Side-chain replacements in a nanobody designed against VapI

The target was the plasmid maintenance system antidote protein VapI, from Micrococcales.

Target sequence: MPNRNGSTLLDRTVAGEVRAEIARHRDVSVSHIAEALDIRRATLSARLNGHVPFSPSLLSDVAQLLGTSASALTARAEALIANSDRASA

Starting nanobody, numbered sequentially along the chain: EVQLVESGGGQVETGGSLRLSCQASGSVSSISMMAWFRQRPGKEREFVATILFLSGRKTYGSSVKGRFTISRDNAKSTVYLQMNSLKPEDTAVYYCYANTPEGQSWGQGTQVTVSS

All structures and binding effects described here were predicted by computation, and none was measured.

1. The first variant changed the binder's threonine 59 to isoleucine. In CDR2, Thr59 had hydrogen-bonded to the backbone of target Ala36 and rested against Ala36, Leu37 and Asp38. The mutant was predicted to bind less avidly than the starting design, which was kept. No reliable binding arrangement emerged, perhaps because isoleucine has no hydroxyl to offer that backbone.

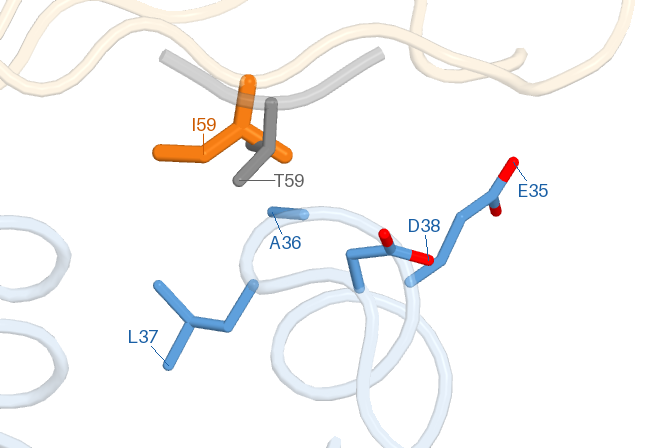
Threonine 59 to isoleucine near target Ala36, Leu37 and Asp38, with the old side chain gray, the new one orange and target residues blue. Throughout, dashed lines are the polar contacts of just the one model drawn; the text goes by what most predictions agree on, which may be fewer bonds.

2. This variant combined leucine 52 to asparagine with threonine 59 to valine. Leu52, in CDR2, had packed against target Asp61, Gln64 and Leu65, while Thr59 bonded to Ala36. The predicted effect on affinity was strongly detrimental, and the complex could not be modelled with confidence. Losing either the nonpolar packing or the hydroxyl could have been responsible.

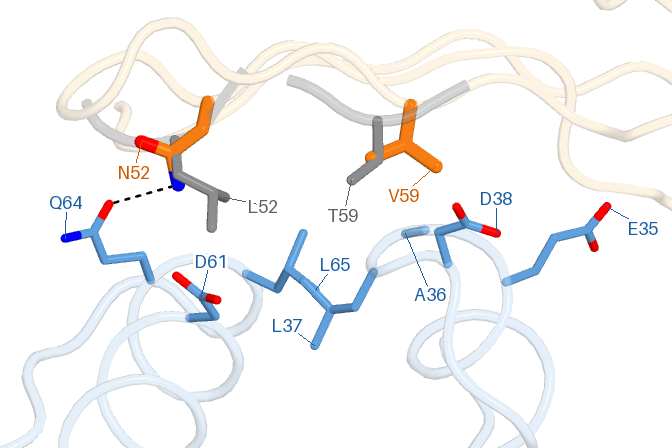
Leucine 52 to asparagine and threonine 59 to valine, with target Glu35 to Asp38, Asp61, Gln64 and Leu65.

3. Two CDR2 replacements came together, leucine 54 to alanine and arginine 57 to histidine. Leu54 had touched target Gln64 and bonded to it through the binder's backbone. Arg57 had formed a salt bridge with target Asp61 and a hydrogen bond to the Leu37 backbone. Modelled binding moved downward. Ala54 kept only the backbone bond, and His57 only a hydrogen bond to Asp61. New contacts from binder Asn99 to target Leu66 and binder Trp106 to target Asp27 evidently did not compensate. The missing salt bridge was a plausible cause, though neither replacement was isolated.

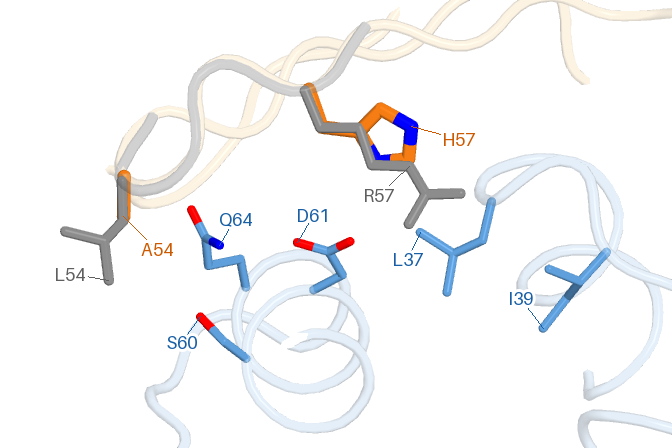
Leucine 54 to alanine and arginine 57 to histidine, with target Leu37, Asp61 and Gln64.

4. The next variant changed arginine 57 to tyrosine, replacing the side chain that linked target Leu37 and Asp61. It was expected to bind far less avidly than the starting design. Its placement on the target was uncertain, but a rigid, neutral ring seemed a poor substitute for a flexible cation beside a carboxylate.

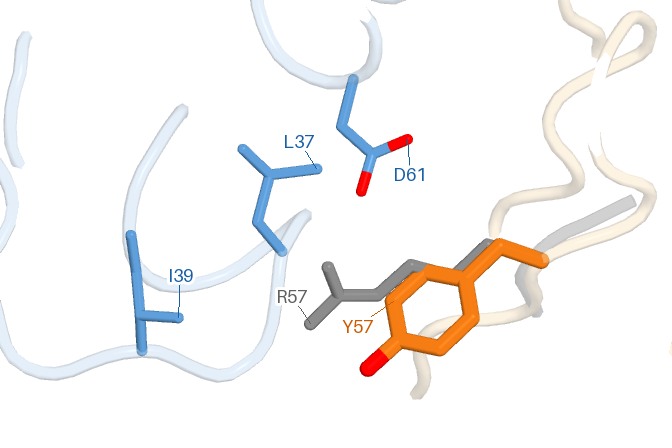
Arginine 57 to tyrosine, superimposed on the earlier design's pose beside target Leu37, Ile39 and Asp61.

5. Here leucine 52 to lysine accompanied proline 101 to asparagine. Leu52 had lain against target Asp61, Gln64 and Leu65, whereas Pro101, in CDR3, only grazed Gly67. The computed effect on affinity was severely detrimental, and no dependable complex was obtained. Lysine may have brought charge into a spot suited to hydrocarbon, although removing proline could also have loosened CDR3.

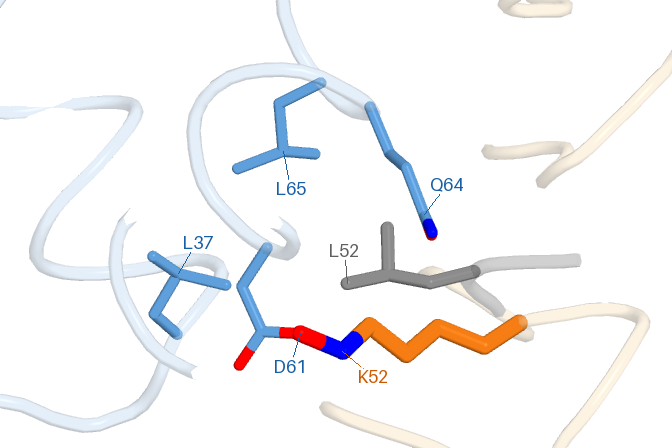
Leucine 52 to lysine among target Leu37, Asp61, Gln64 and Leu65.

6. In CDR1, the replacement was serine 32 to threonine. Ser32 had touched target Gln64 and hydrogen-bonded to its backbone. Predicted binding rose sharply, and this variant became the best design so far. Thr32 preserved both interactions and also reached target Gly67. The added methyl group probably filled space beside the glycine, whose lack of a side chain permits a close approach, while the hydroxyl kept its partner.

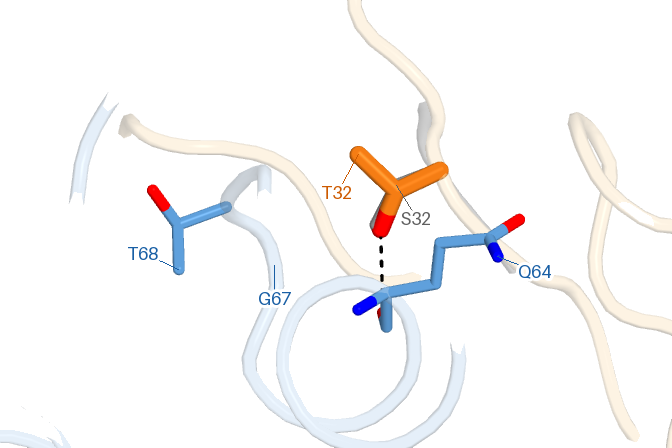
Serine 32 to threonine beside target Gln64, Gly67 and Thr68.

7. With Thr32 in place, serine 55 to glycine was paired with threonine 100 to serine. Ser55, in CDR2, had hydrogen-bonded to target Asp61, and Thr100, in CDR3, had brushed Gly67. The mutant was predicted to bind more avidly than the best design so far, and both replacements were carried forward. Gly55 made no persistent contact and Ser100 remained marginal. Binder Leu54 also stopped packing against target Gln64, as did binder Thr59 against target Asp38. The contacts therefore did not explain the gain. Glycine may have eased the CDR2 turn, but neither replacement could be credited alone.

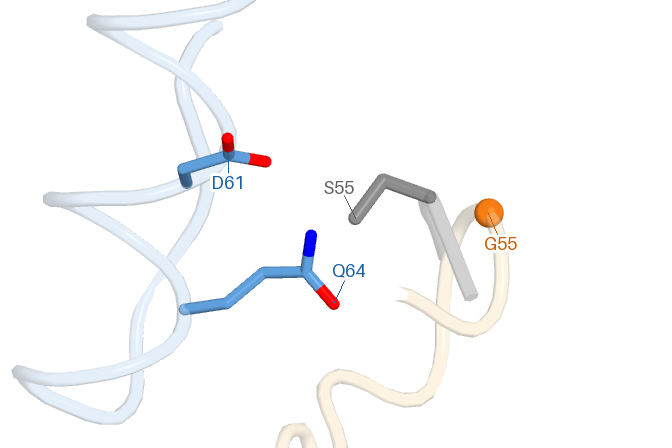
Serine 55 to glycine near target Asp61 and Gln64.

8. This variant joined leucine 52 to phenylalanine with asparagine 99 to aspartate. Leu52 had covered target Asp61, Gln64 and Leu65. Asn99, in CDR3, had by now hydrogen-bonded to both target His25 and the Leu65 backbone, while touching Gly67. The expected effect on affinity was highly detrimental, with no trustworthy binding geometry. The ring may have been too bulky, or aspartate may have suffered from being unable to donate a hydrogen bond.

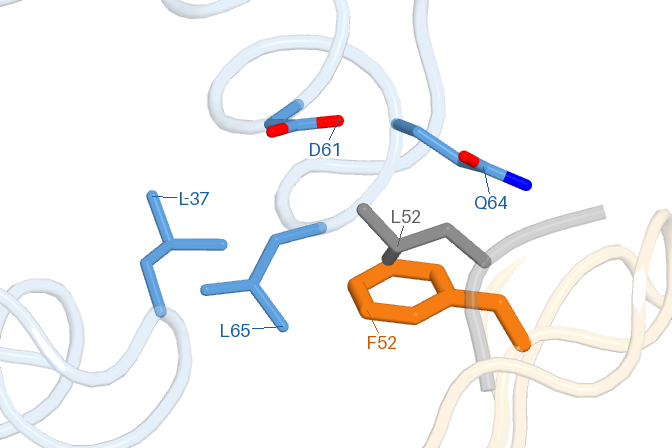
Leucine 52 to phenylalanine among target Leu37, Asp61, Gln64 and Leu65.

9. The sole replacement was asparagine 99 to phenylalanine, at the residue bonded to target His25 and the Leu65 backbone. In the model, binding fell steeply relative to the best design so far. Phe99 lay against target His25, Leu65, Leu66 and Gly67 but made neither hydrogen bond. Broader nonpolar contact apparently could not stand in for a small, well-placed amide.

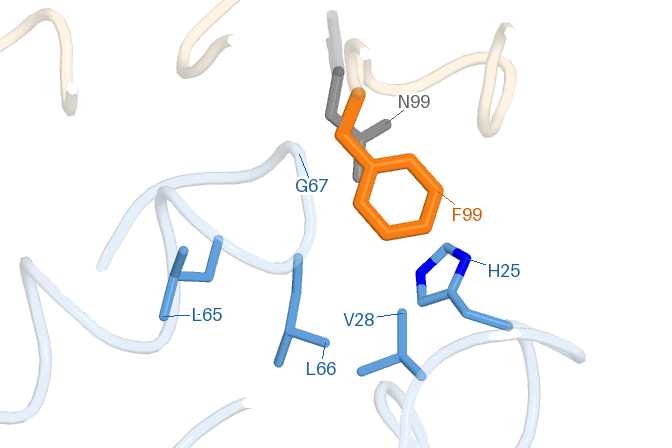
Asparagine 99 to phenylalanine beside target His25, Leu65, Leu66 and Gly67.

10. The replacement arginine 57 to isoleucine altered the binder's link to target Asp61 and the Leu37 backbone. The mutant was expected to bind less avidly than the best design so far. Ile57 scarcely reached Asp61, and both polar interactions were gone. A short hydrocarbon presumably lacked the length and charge that this acidic site favored.

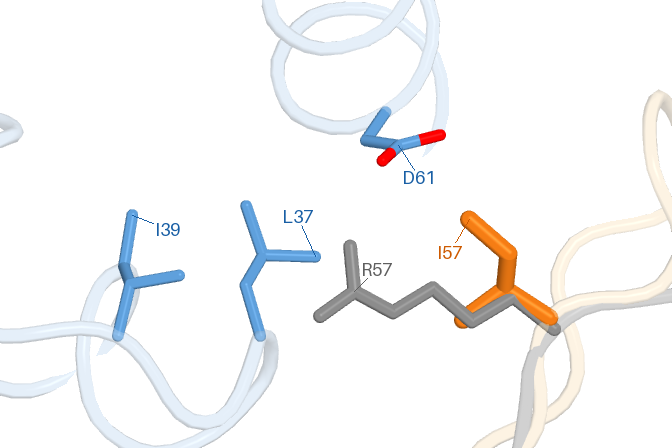
Arginine 57 to isoleucine near target Leu37, Ile39 and Asp61.

11. Leucine 54 to phenylalanine was combined with serine 100 to leucine. Leu54 had bonded through its backbone to target Gln64, and Ser100 had only skimmed Gly67. The predicted effect on affinity was detrimental. The larger residues kept those contacts and added none, while binder Asn99 lost its bond to target His25. That loss might have mattered, but it could not be assigned to either replacement.

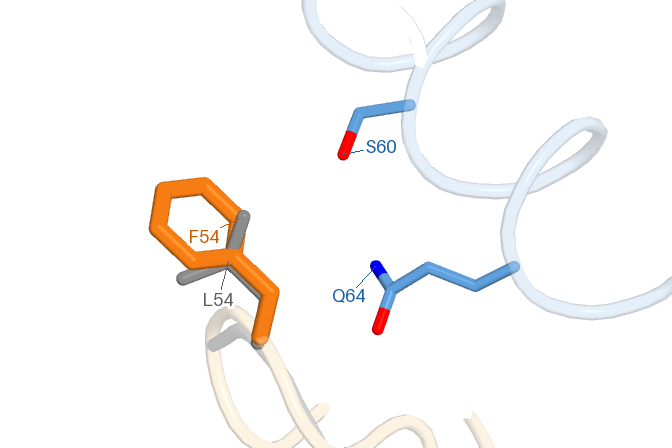
Leucine 54 to phenylalanine near target Ser60 and Gln64.

12. This variant changed threonine 32 to leucine. Thr32 had bonded to the target's Gln64 backbone and fitted against Gln64 and Gly67. Computed binding moved far downward. Leu32 extended its packing to target Thr68 but made no hydrogen bond, and the bond from binder Asn99 to target His25 also disappeared. The site seemed to reward a compact hydroxyl-bearing residue over additional bulk.

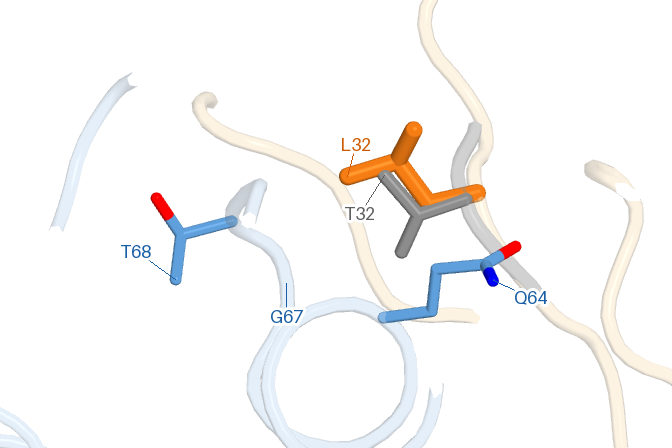
Threonine 32 to leucine beside target Gln64, Gly67 and Thr68.

13. The replacements were leucine 52 to glutamate and glutamine 104 to tyrosine. Leu52 had adjoined target Asp61, Gln64 and Leu65, while Gln104, in CDR3, only lightly met His25 and Asp27 in the best design so far. The mutant was predicted to bind much less avidly, and its position on the target was unresolved. Repulsion between Glu52 and Asp61 was a reasonable suspicion, though the tyrosine's share was unknown.

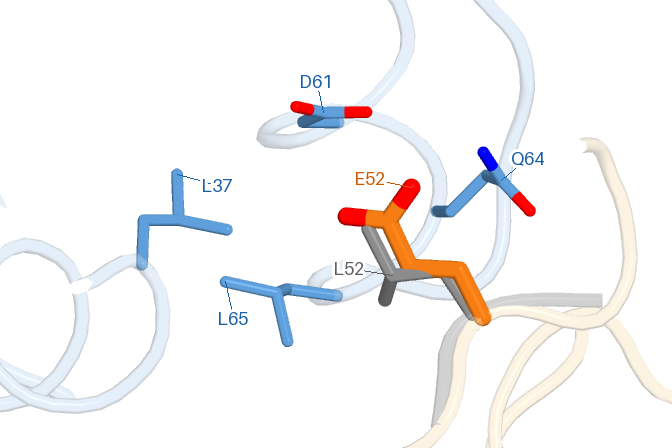
Leucine 52 to glutamate, overlaid on the earlier design's pose with target Leu37, Asp61, Gln64 and Leu65.

14. Leucine 52 to phenylalanine was next paired with arginine 57 to isoleucine. Both original residues had met target Asp61, with Leu52 also touching Gln64 and Leu65, and Arg57 bonding to Leu37. The modelled effect on affinity was strongly detrimental, and no convincing complex formed. Since Ile57 alone had cost less in variant 10, Phe52 appeared to add a penalty of its own, perhaps through crowding.

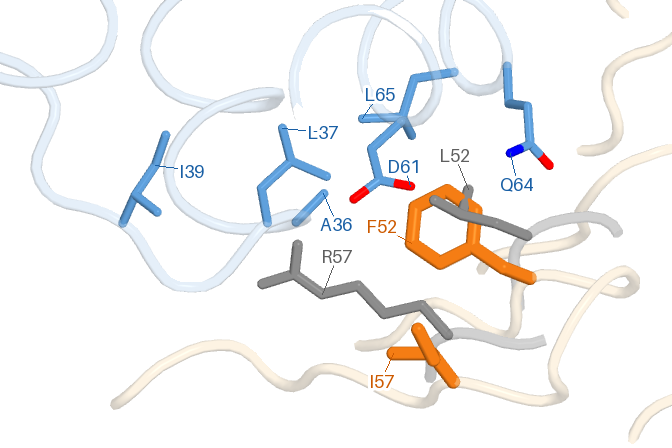
Leucine 52 to phenylalanine and arginine 57 to isoleucine, with target Leu37, Asp61, Gln64 and Leu65.

15. Here threonine 32 to glutamine accompanied arginine 57 to isoleucine. Thr32 had bonded to the target's Gln64 backbone, and Arg57 to Leu37 and Asp61. Predicted binding dropped far below that of the best design so far. Gln32 touched target Gln64, Gly67 and Thr68 without a hydrogen bond, and Ile57 hardly met Asp61. The decline exceeded that with Ile57 alone, suggesting that glutamine, although polar, was too long to reproduce threonine's bond.

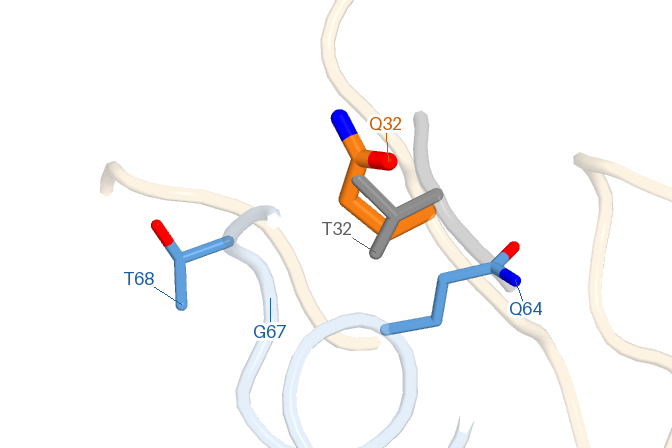
Threonine 32 to glutamine beside target Gln64, Gly67 and Thr68.

16. This variant changed threonine 59 to leucine. Thr59 had bonded to the target's Ala36 backbone and leaned on Ala36 and Leu37. The mutant was expected to bind less avidly than the best design so far. Leu59 touched the same two residues without the hydrogen bond. Together with variant 1, this pointed to the hydroxyl as the useful feature.

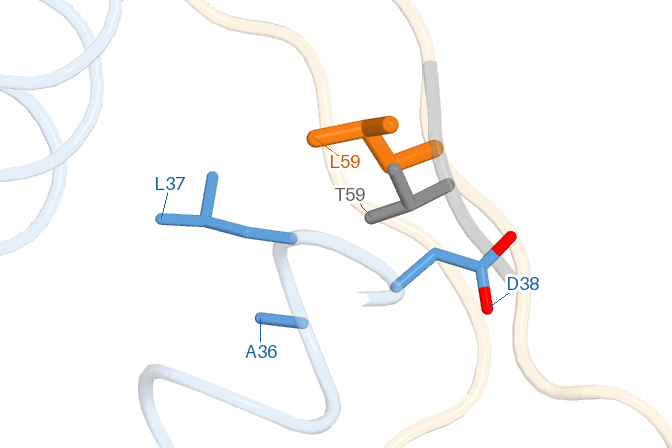
Threonine 59 to leucine near target Ala36, Leu37 and Asp38.

17. The replacement asparagine 99 to tyrosine altered the residue that bonded to target His25 and Leu65 and touched Gly67. The computed effect on affinity was severely detrimental. Tyr99 kept a bond to His25 and packed against His25, Leu65, Leu66 and Gly67, but lost the backbone bond. Binder Gln104 gained packing and a hydrogen bond with target Asp27, while binder Met33 lost contact with target Gln64. Both aromatic replacements thus implicated the missing Leu65 bond, excess bulk, or both.

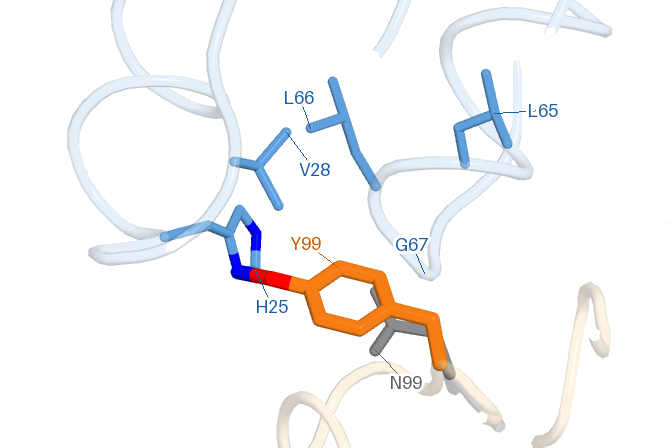
Asparagine 99 to tyrosine beside target His25, Leu65, Leu66 and Gly67.

18. This variant changed arginine 57 to lysine, at the contact with target Asp61 and the Leu37 backbone. Modelled binding moved neither appreciably up nor down, and arginine was retained. Lys57 kept the salt bridge but not the backbone bond, and binder Thr50 came into contact with target Ala36. Positive charge on a long side chain therefore seemed to matter more than the bond to Leu37.

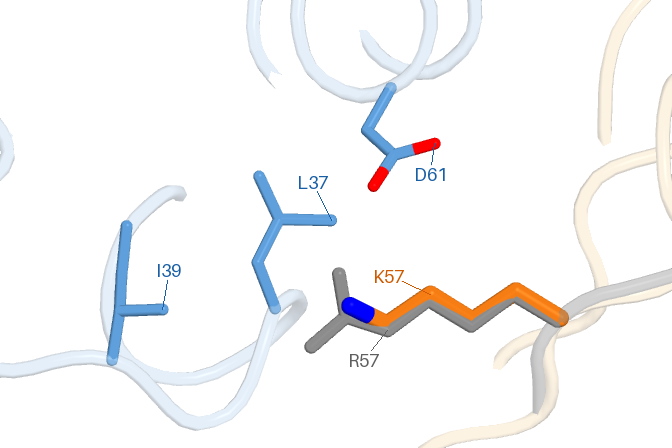
Arginine 57 to lysine near target Leu37, Ile39 and Asp61.

The best design overall was variant 7, carrying serine 32 to threonine, serine 55 to glycine and threonine 100 to serine. Its interface was modelled with confidence, and it was predicted to bind far better than the starting nanobody.

Final sequence: EVQLVESGGGQVETGGSLRLSCQASGSVSSITMMAWFRQRPGKEREFVATILFLGGRKTYGSSVKGRFTISRDNAKSTVYLQMNSLKPEDTAVYYCYANSPEGQSWGQGTQVTVSS

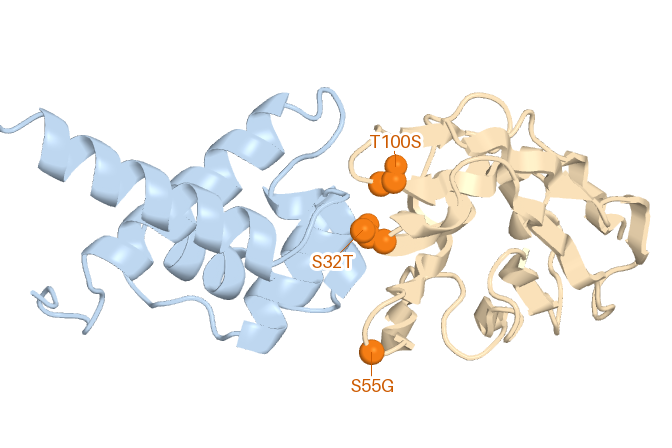
The final complex, with the target pale blue, the binder pale orange and side chains differing from the start as orange spheres.

The predictions favored a binder that met the target's exposed backbone with small polar side chains: threonine at binder position 32 for target Gln64, threonine at 59 for Ala36, and asparagine at 99 for Leu65 and the nearby His25. Target Asp61 was best served by a long cation at 57, either arginine or lysine. Leucine was favored at 52, against target Asp61, Gln64 and Leu65, although every alternative there came with a second replacement. Gly55 and Ser100 were supported only as a pair.

Other contacts completed the modelled interface. Binder Met33 packed against target Gln64 and Leu65, and the binder's backbone at 53 and 54 bonded to Gln64. In the framework, Phe47 met target Glu35 and Ala36, and Lys65 paired with target Asp38.

The predictions disfavored long side chains at 32, purely nonpolar ones at 59, aromatic rings at 99, loss of charge at 57 and, less certainly, polar, charged or aromatic residues at 52. At positions 32 and 99, touching more of the target did not repay the loss of a hydrogen bond to its backbone.